Our target is a UspA domain-containing protein from Streptomycetaceae.

Target sequence: MRVVVGVSGSPGSLAALHRAVAEARRAAERGGAAQVLALHAWEPPGGEFGYRRSPFPPLLSAVREEAERRLREAVAETGADRAGVPVTALTVRAAPATALLTAADRPDDLLVLGPAGTWWHRGLRASVPAHCVRRSRCPVLVVPRPELALLLDGLTRRAVDAELRDLVARG

Starting nanobody, numbered sequentially rather than by an antibody scheme: QVQLQESGGGLVQAGGSLRLSCAASGSISGFNILGWYRQAPGKQRELVAVIFPRKTLYADSVKGRFTISRDNAKNTVYLQMDSLRPEDTAVYYCNASNYDGSGEPYWGQGTQVTVSS

Predicted structure:
Amino acid sequence: MRVVVGVSGSPGSLAALHRAVAEARRAAERGGAAQVLALHAWEPPGGEFGYRRSPFPPLLSAVREEAERRLREAVAETGADRAGVPVTALTVRAAPATALLTAADRPDDLLVLGPAGTWWHRGLRASVPAHCVRRSRCPVLVVPRPELALLLDGLTRRAVDAELRDLVARG
Amino acid sequence: QVQLQESGGGLVQAGGSLRLSCAASGSISGFNILGWYRQAPGKQRELVAVIFPRKTLYADSVKGRFTISRDNAKNTVYLQMDSLRPEDTAVYYCNASNYDGSGEPYWGQGTQVTVSS
Repeated sequence: MRVVVGVSGSPGSLAALHRAVAEARRAAERGGAAQVLALHAWEPPGGEFGYRRSPFPPLLSAVREEAERRLREAVAETGADRAGVPVTALTVRAAPATALLTAADRPDDLLVLGPAGTWWHRGLRASVPAHCVRRSRCPVLVVPRPELALLLDGLTRRAVDAELRDLVARG
Repeated sequence: QVQLQESGGGLVQAGGSLRLSCAASGSISGFNILGWYRQAPGKQRELVAVIFPRKTLYADSVKGRFTISRDNAKNTVYLQMDSLRPEDTAVYYCNASNYDGSGEPYWGQGTQVTVSS
């Protein structure tokens, strides 16, 4: 079983990576072979079509290097490299949905995605999760956004910090 | 939605300097790639300079003469252009984008730079 996950470095994609590792560990605990394939898709700024009109190879090298760095940081931050299952981390020059659908091409694969971002409010463009769900030949797991949980944790921390400051000030 | 507006263009003699500014209507801190491109009449738009979190890139034609910088507090990207040459004459565009293709890139309207000999 291969668990294929898209990693952009956003909080949603890190949650997706964490979930992908958990799914692979569960499969391995059941006695099956399991691995994680963590993909970071990248494109030249302005898209492939615009780039081909005026190519600049140092730009591609720089974007690739930054993508590789971001992927290494994501794997380290989530602890995926220490999770007890094989993890392969790859950068791919492609649109995100294309990279993911191409990699997760077996029926026994599992494709794990973070939620759509807020910039997709334009309505006519399918999000990466929506595009993948519509076209995937394997099961797709979309991990919910942890935004509300992060907000609630932040509000609680601020409240606790305020109480502590009051206690210190009063002696 | 981010809107970008360039300023600082104009007419200058060869050997002179200009500083271009690109003001954003929203925060630029969320973009991984900020840059300046230019387009001369009858030519393709070409990269001038790009700033990443840990690296800057310059087209060979401007290296050593132009400097890109960013000020996240002012939501502004700058292009300092020194030792200007007539071949630097073009409309200069500011660009904000992400390297993972996760969003539509934003372009400014452009500012004209004309360098007379």

Every structure and change in binding that follows was predicted by computer, and none was measured at the bench.

Applied to this binder, Tyr99Leu and Gly101Leu, both in CDR3, were predicted to benefit binding. Leu99 kept the tyrosine's packing against Val63, Glu66, Ala67 and Arg70 on a target helix, though it gave up the hydrogen bonds and the contact with target His40. Where the glycine had only grazed the surface, Leu101 reached target Gly6 and Pro96. Added nonpolar contact may have helped, but we could not divide the credit. This variant became the incumbent.

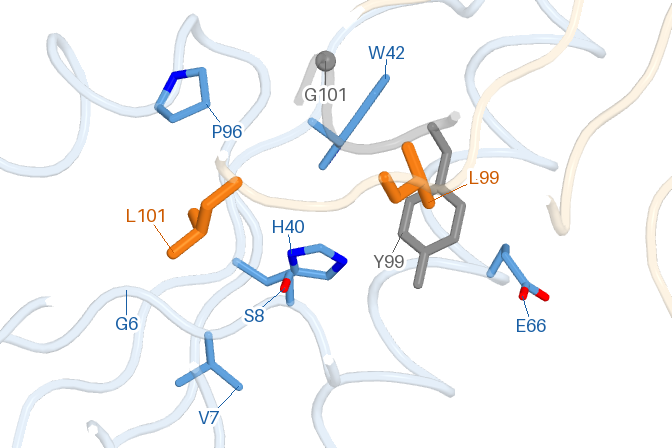
Tyr99Leu and Gly101Leu near target Gly6, His40, Glu66 and Pro96, with old side chains gray, new ones orange and target residues blue. Throughout, dashed lines are the polar contacts of just the one model drawn; some don't hold up in repeat predictions, and the text doesn't count them.

Binding was evaluated for Leu57Glu in CDR2 with Ser97Glu and Leu101Gly in CDR3, which together hurt it badly in the prediction. No reliable pose emerged, so we had only the old contacts to go on. Two leucines were gone, including the one against target Pro58 and Leu59, and charges had arrived beside that patch and target Pro45. Such nonpolar surfaces would offer a carboxylate little in exchange for its water.

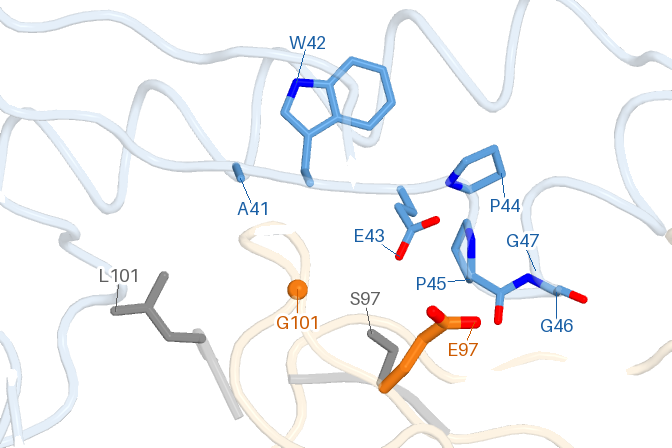
Leu101Gly and Ser97Glu laid onto the earlier pose, near target Trp42, Glu43 and Pro45.

Seemingly, the variant with Leu57Asn and Ser97Tyr had lower predicted affinity than the incumbent. Tyr97 packed against target Pro45 and Val63, but Asn57 let go of target Pro58 and Leu59. The pose shifted, trading several contacts for others. Losing the leucine's nonpolar fit could explain the decline, as could making room for the ring.

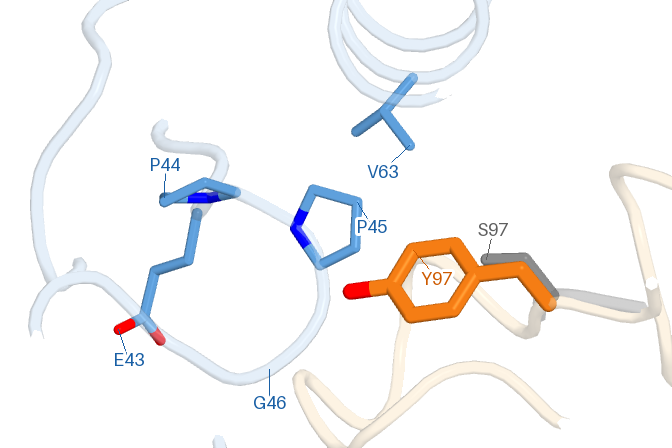
Ser97Tyr near target Pro45 and Val63, with the old binder laid onto the new pose.

Asn32Trp in CDR1 and Pro53Tyr in CDR2 were predicted to be severely detrimental, and the variant could not be placed with confidence. Both original residues had rested against target Glu66, with the asparagine hydrogen-bonded to it. Two large rings probably crowded that stretch of helix, and removing the proline may also have loosened CDR2.

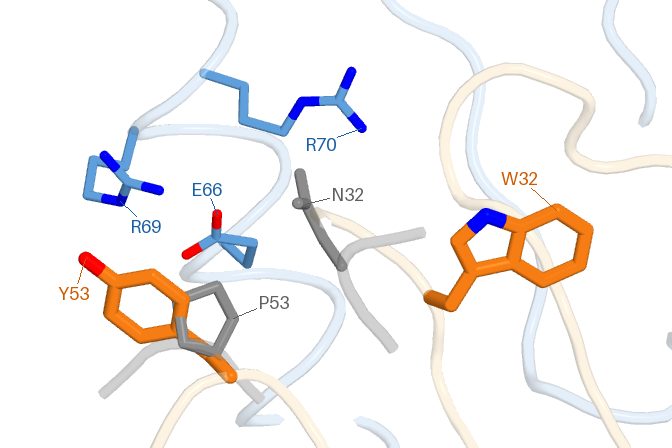
Pro53Tyr and Asn32Trp beside target Glu66, Arg69 and Arg70.

We evaluated Tyr58Val in CDR2 with Asp100Tyr in CDR3, and the pair hurt modelled binding. Binder position 58 only brushed target Phe56, before and after. Tyr100 gained packing on target Ser8, but the pose moved, and the binder lost its contacts from Leu47 to target Leu59, Asn98 to target Arg70, and Leu101 to target Gly6. Either edit could have caused that shift.

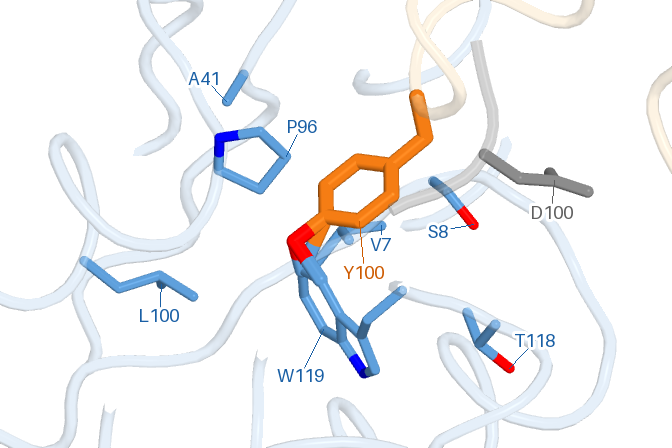
Asp100Tyr near target Val7, Ser8 and Trp119.

The Leu101Met variant's predicted affinity appeared about the same as the incumbent's. The flexible methionine kept target Gly6 and Pro96 and reached on to target His40, Ala41 and Leu100, while binder Leu99 slipped off target Val63. Notice that touching more of the target did not amount to a better design.

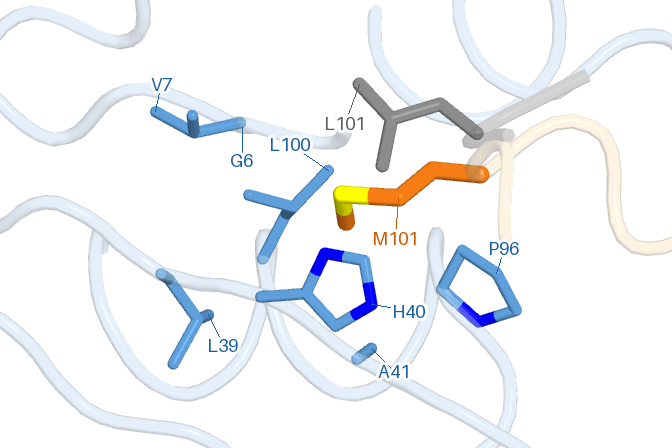
Leu101Met among target Gly6, His40, Ala41, Pro96 and Leu100.

On its own, Ser97Asn was predicted to be neutral for binding. The asparagine settled against target Pro45, which the serine had scarcely reached, and binder Tyr106 picked up target Trp119. A modest, uncharged side chain evidently fitted here without adding much.

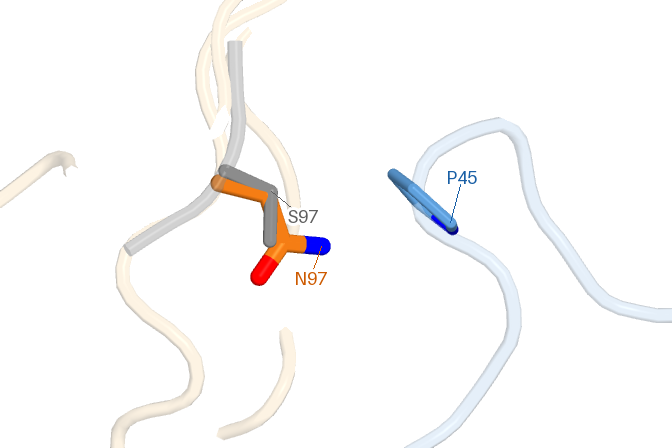
Ser97Asn next to target Pro45.

Binding was computed for Phe52Arg in CDR2, which hurt it greatly and left no dependable pose. The phenylalanine had lain across target Leu59, Ala62, Val63 and Glu66. You might expect arginine to suit the nearby glutamates, but most of this footprint was nonpolar, and burying a charge there was probably too costly. This single edit marked position 52 as sensitive.

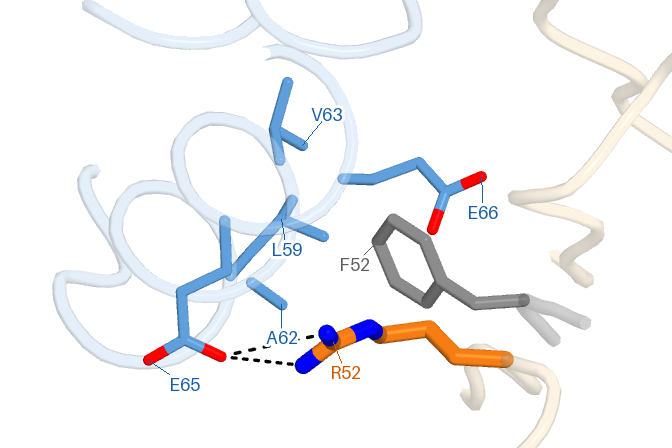
Phe52Arg near target Leu59, Ala62, Val63, Glu65 and Glu66.

With Ile33Phe in CDR1 and Leu57Met, predicted affinity fell below the incumbent's. Locally, little looked amiss: Phe33 kept target Pro45 and Val63 and added Glu66, while Met57 kept target Pro58 and Leu59. However, binder Leu47 and Val50 both lost target Leu59, and binder Lys55 lost its salt bridge to target Glu65. The new shapes may have disturbed how their neighbors sat.

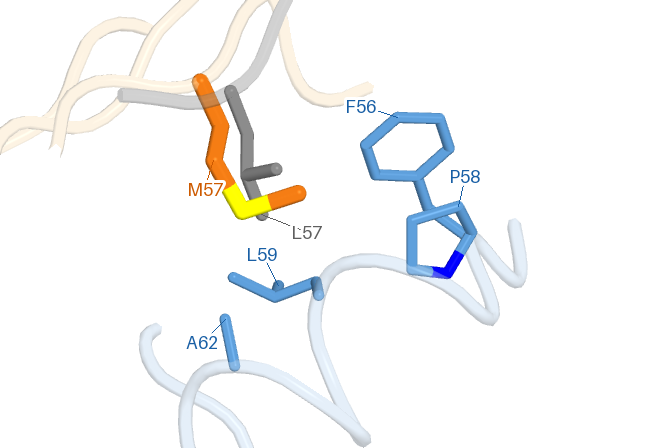
Leu57Met against target Phe56, Pro58, Leu59 and Ala62.

Applied together, Asn32Gly, Phe52Met and Leu101Met were predicted to leave binding roughly unchanged. Gly32 dropped the hydrogen bond to target Glu66. Met52 held target Ala62 and Val63 but not Leu59 or Glu66, and Met101 again spread toward target His40. Gains might have masked losses, but position 52 apparently tolerated a nonpolar substitute far better than it had arginine.

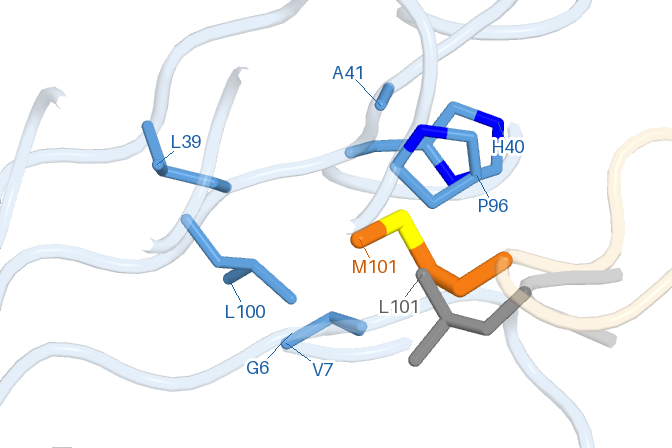
Leu101Met near target Gly6, His40, Pro96 and Leu100.

We evaluated Phe52Met with Lys55Arg, also in CDR2, and the pair neither helped nor hurt predicted binding. Methionine again covered the target helix without reaching Leu59. Arg55 preserved the salt bridge to target Glu65 and added packing on target Ala62, suggesting that either positive side chain could serve.

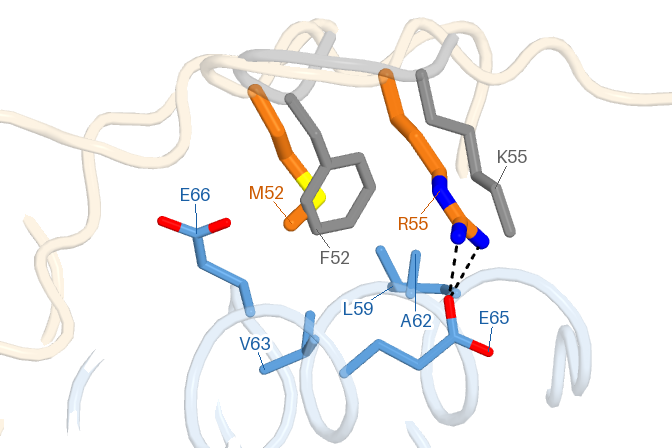
Phe52Met and Lys55Arg along target Leu59, Ala62, Val63, Glu65 and Glu66.

Seemingly, Val50Thr in CDR2 matched the incumbent in computed affinity. Threonine has nearly valine's branched shape, and it packed on target Leu59 just as valine had. A hydroxyl was acceptable at this spot, perhaps because the shape survived.

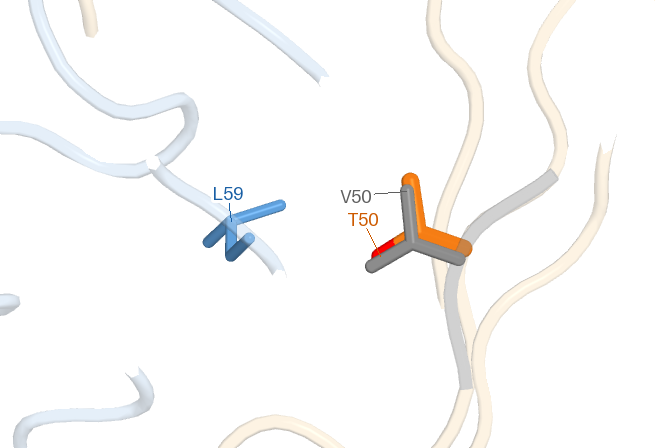
Val50Thr beside target Leu59.

Asn32Ser, with Asp100Phe and Pro105Asp in CDR3, was predicted to benefit binding. Ser32 stayed against target Glu66. Where the aspartate had hardly made contact, Phe100 packed on Ser8 and Gly9 of a target loop and on target Arg70, and made a backbone hydrogen bond to that serine. Asp105 hydrogen-bonded to the backbone of target Gly46, where the proline had had no stable partner. Some contacts faded, including binder Leu99's with target Val63.

It is tempting to credit the ring, but three edits came together, and tyrosine at that position had been part of a variant that fared worse. All three were carried forward in the new incumbent.

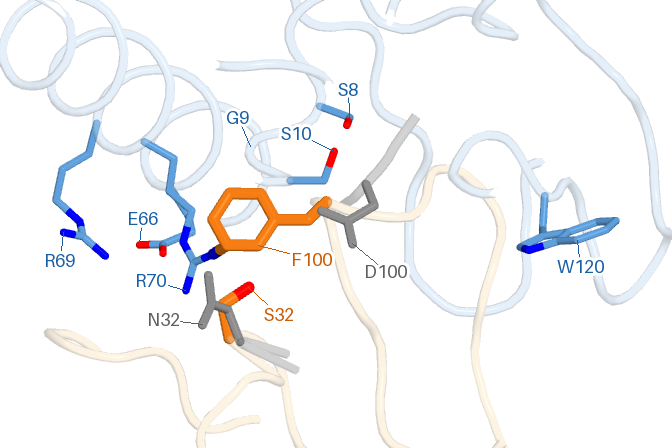
Asp100Phe and Asn32Ser near target Ser8, Gly9, Glu66 and Arg70.

Binding was modelled for Ile33Leu with Arg54Lys and Leu57Gln in CDR2, which hurt it sharply. Leu33 moved from target Val63 to Pro45 and Leu59. Lys54 made no lasting contact, ending the arginine's close approach to the like-charged target Arg69. Gln57 lost the leucine's packing on target Pro58, Leu59 and Ala62, and binder Phe52 also came off Leu59. Weakening that nonpolar cluster was a plausible cause, although no variant changed position 57 alone.

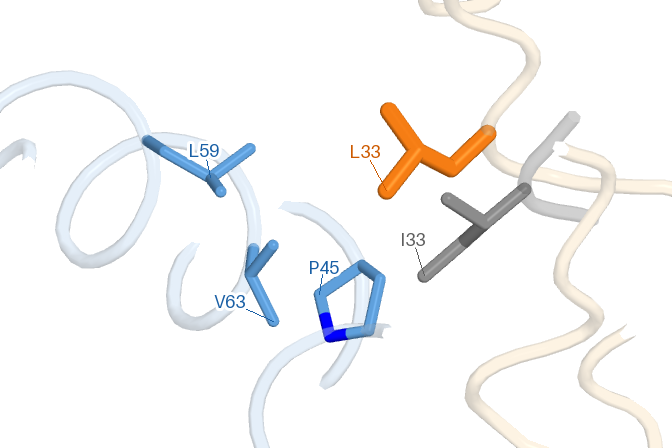
Ile33Leu among target Pro45, Leu59 and Val63.

The Leu99Val variant's predicted affinity was higher than the incumbent's. By this stage the leucine had been packing only on target Glu66. The shorter valine contacted target Trp42, Val63, Glu66 and Ala67, and made a backbone hydrogen bond to His40 on a target strand. Next door, binder Phe100 gained target Val7 and His40. A compact side chain probably let CDR3 sit more snugly between strand and helix. Here we could credit one edit, and the variant became the incumbent.

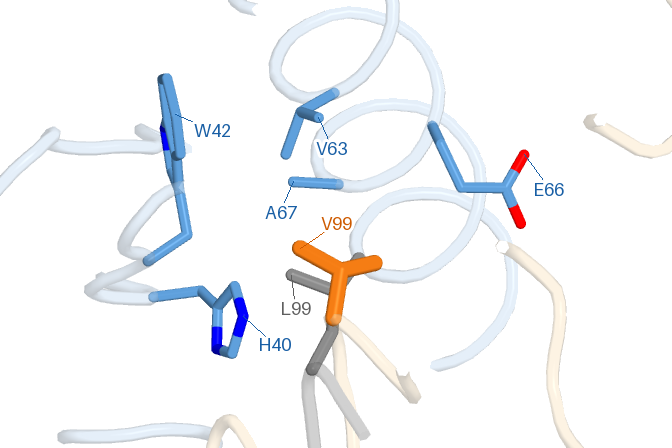
Leu99Val among target His40, Trp42, Val63, Glu66 and Ala67.

Applied to this incumbent, Ser102Asp in CDR3 was predicted to be neutral. The serine had only skimmed target Trp119. The aspartate hydrogen-bonded to target Ser8, as did the backbone of binder Leu101. Those bonds may simply have replaced bonds to water, and the edit was not kept.

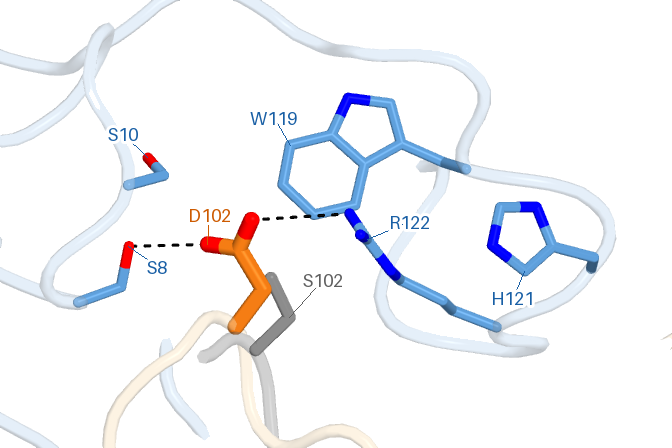
Ser102Asp near target Ser8, Ser10 and Trp119.

We evaluated Ser32Thr with Asn98Lys and Asp105Gln in CDR3, which together hurt predicted binding. The serine, by now hydrogen-bonded to target Glu66, gave way to a threonine that made only glancing contact. Lys98 found no steady partner and put a positive charge where asparagine had brushed target Arg70. Gln105 kept the bond to target Gly46, but binder Val99 lost target Trp42. The contacts did not single out one cause.

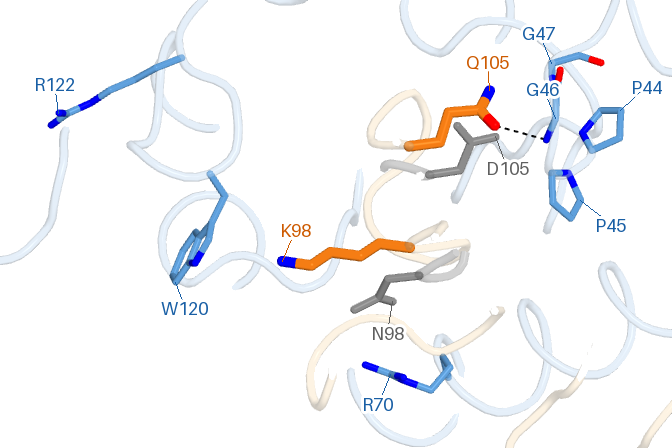
Asp105Gln and Asn98Lys near target Pro45, Gly46 and Arg70.

The best design overall was therefore the Leu99Val variant, which differed from the start by Asn32Ser, Tyr99Val, Asp100Phe, Gly101Leu and Pro105Asp. It was predicted to bind far better than the starting nanobody, with a confidently modelled interface.

Its sequence: QVQLQESGGGLVQAGGSLRLSCAASGSISGFSILGWYRQAPGKQRELVAVIFPRKTLYADSVKGRFTISRDNAKNTVYLQMDSLRPEDTAVYYCNASNVFLSGEDYWGQGTQVTVSS

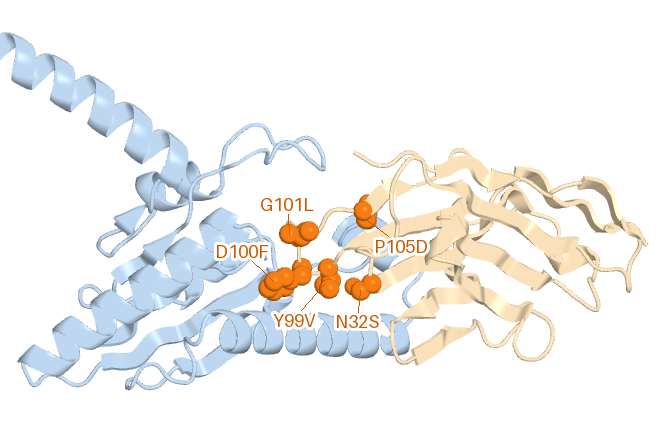
The final complex, with the target pale blue, the binder pale orange and side chains that differ from the start as orange spheres.

So what did this target want? The predictions favored nonpolar cover over target Phe56, Pro58, Leu59, Ala62 and Val63, supplied by binder Ile33, Leu47, Val50, Phe52 and Leu57, with threonine tolerated at 50 and methionine at 52. In CDR3, they favored a compact valine at 99, between the target's helix and Trp42. The best design paired it with phenylalanine at 100, reaching from the target's Val7 to Gly9 loop across to Arg70, Leu71 and Ala74. Around these sat a small serine at binder position 32 for target Glu66, a positive residue at 55 for target Glu65, and a hydrogen-bonding side chain at 105 for the backbone of target Gly46.

The clearest thing to avoid was arginine at binder position 52. The predictions also went against polar replacements for Leu57 and large rings at 32 and 53, though those were tried only in combinations. And extra contacts at binder positions 97, 101 and 102 were not, by themselves, enough to improve predicted binding.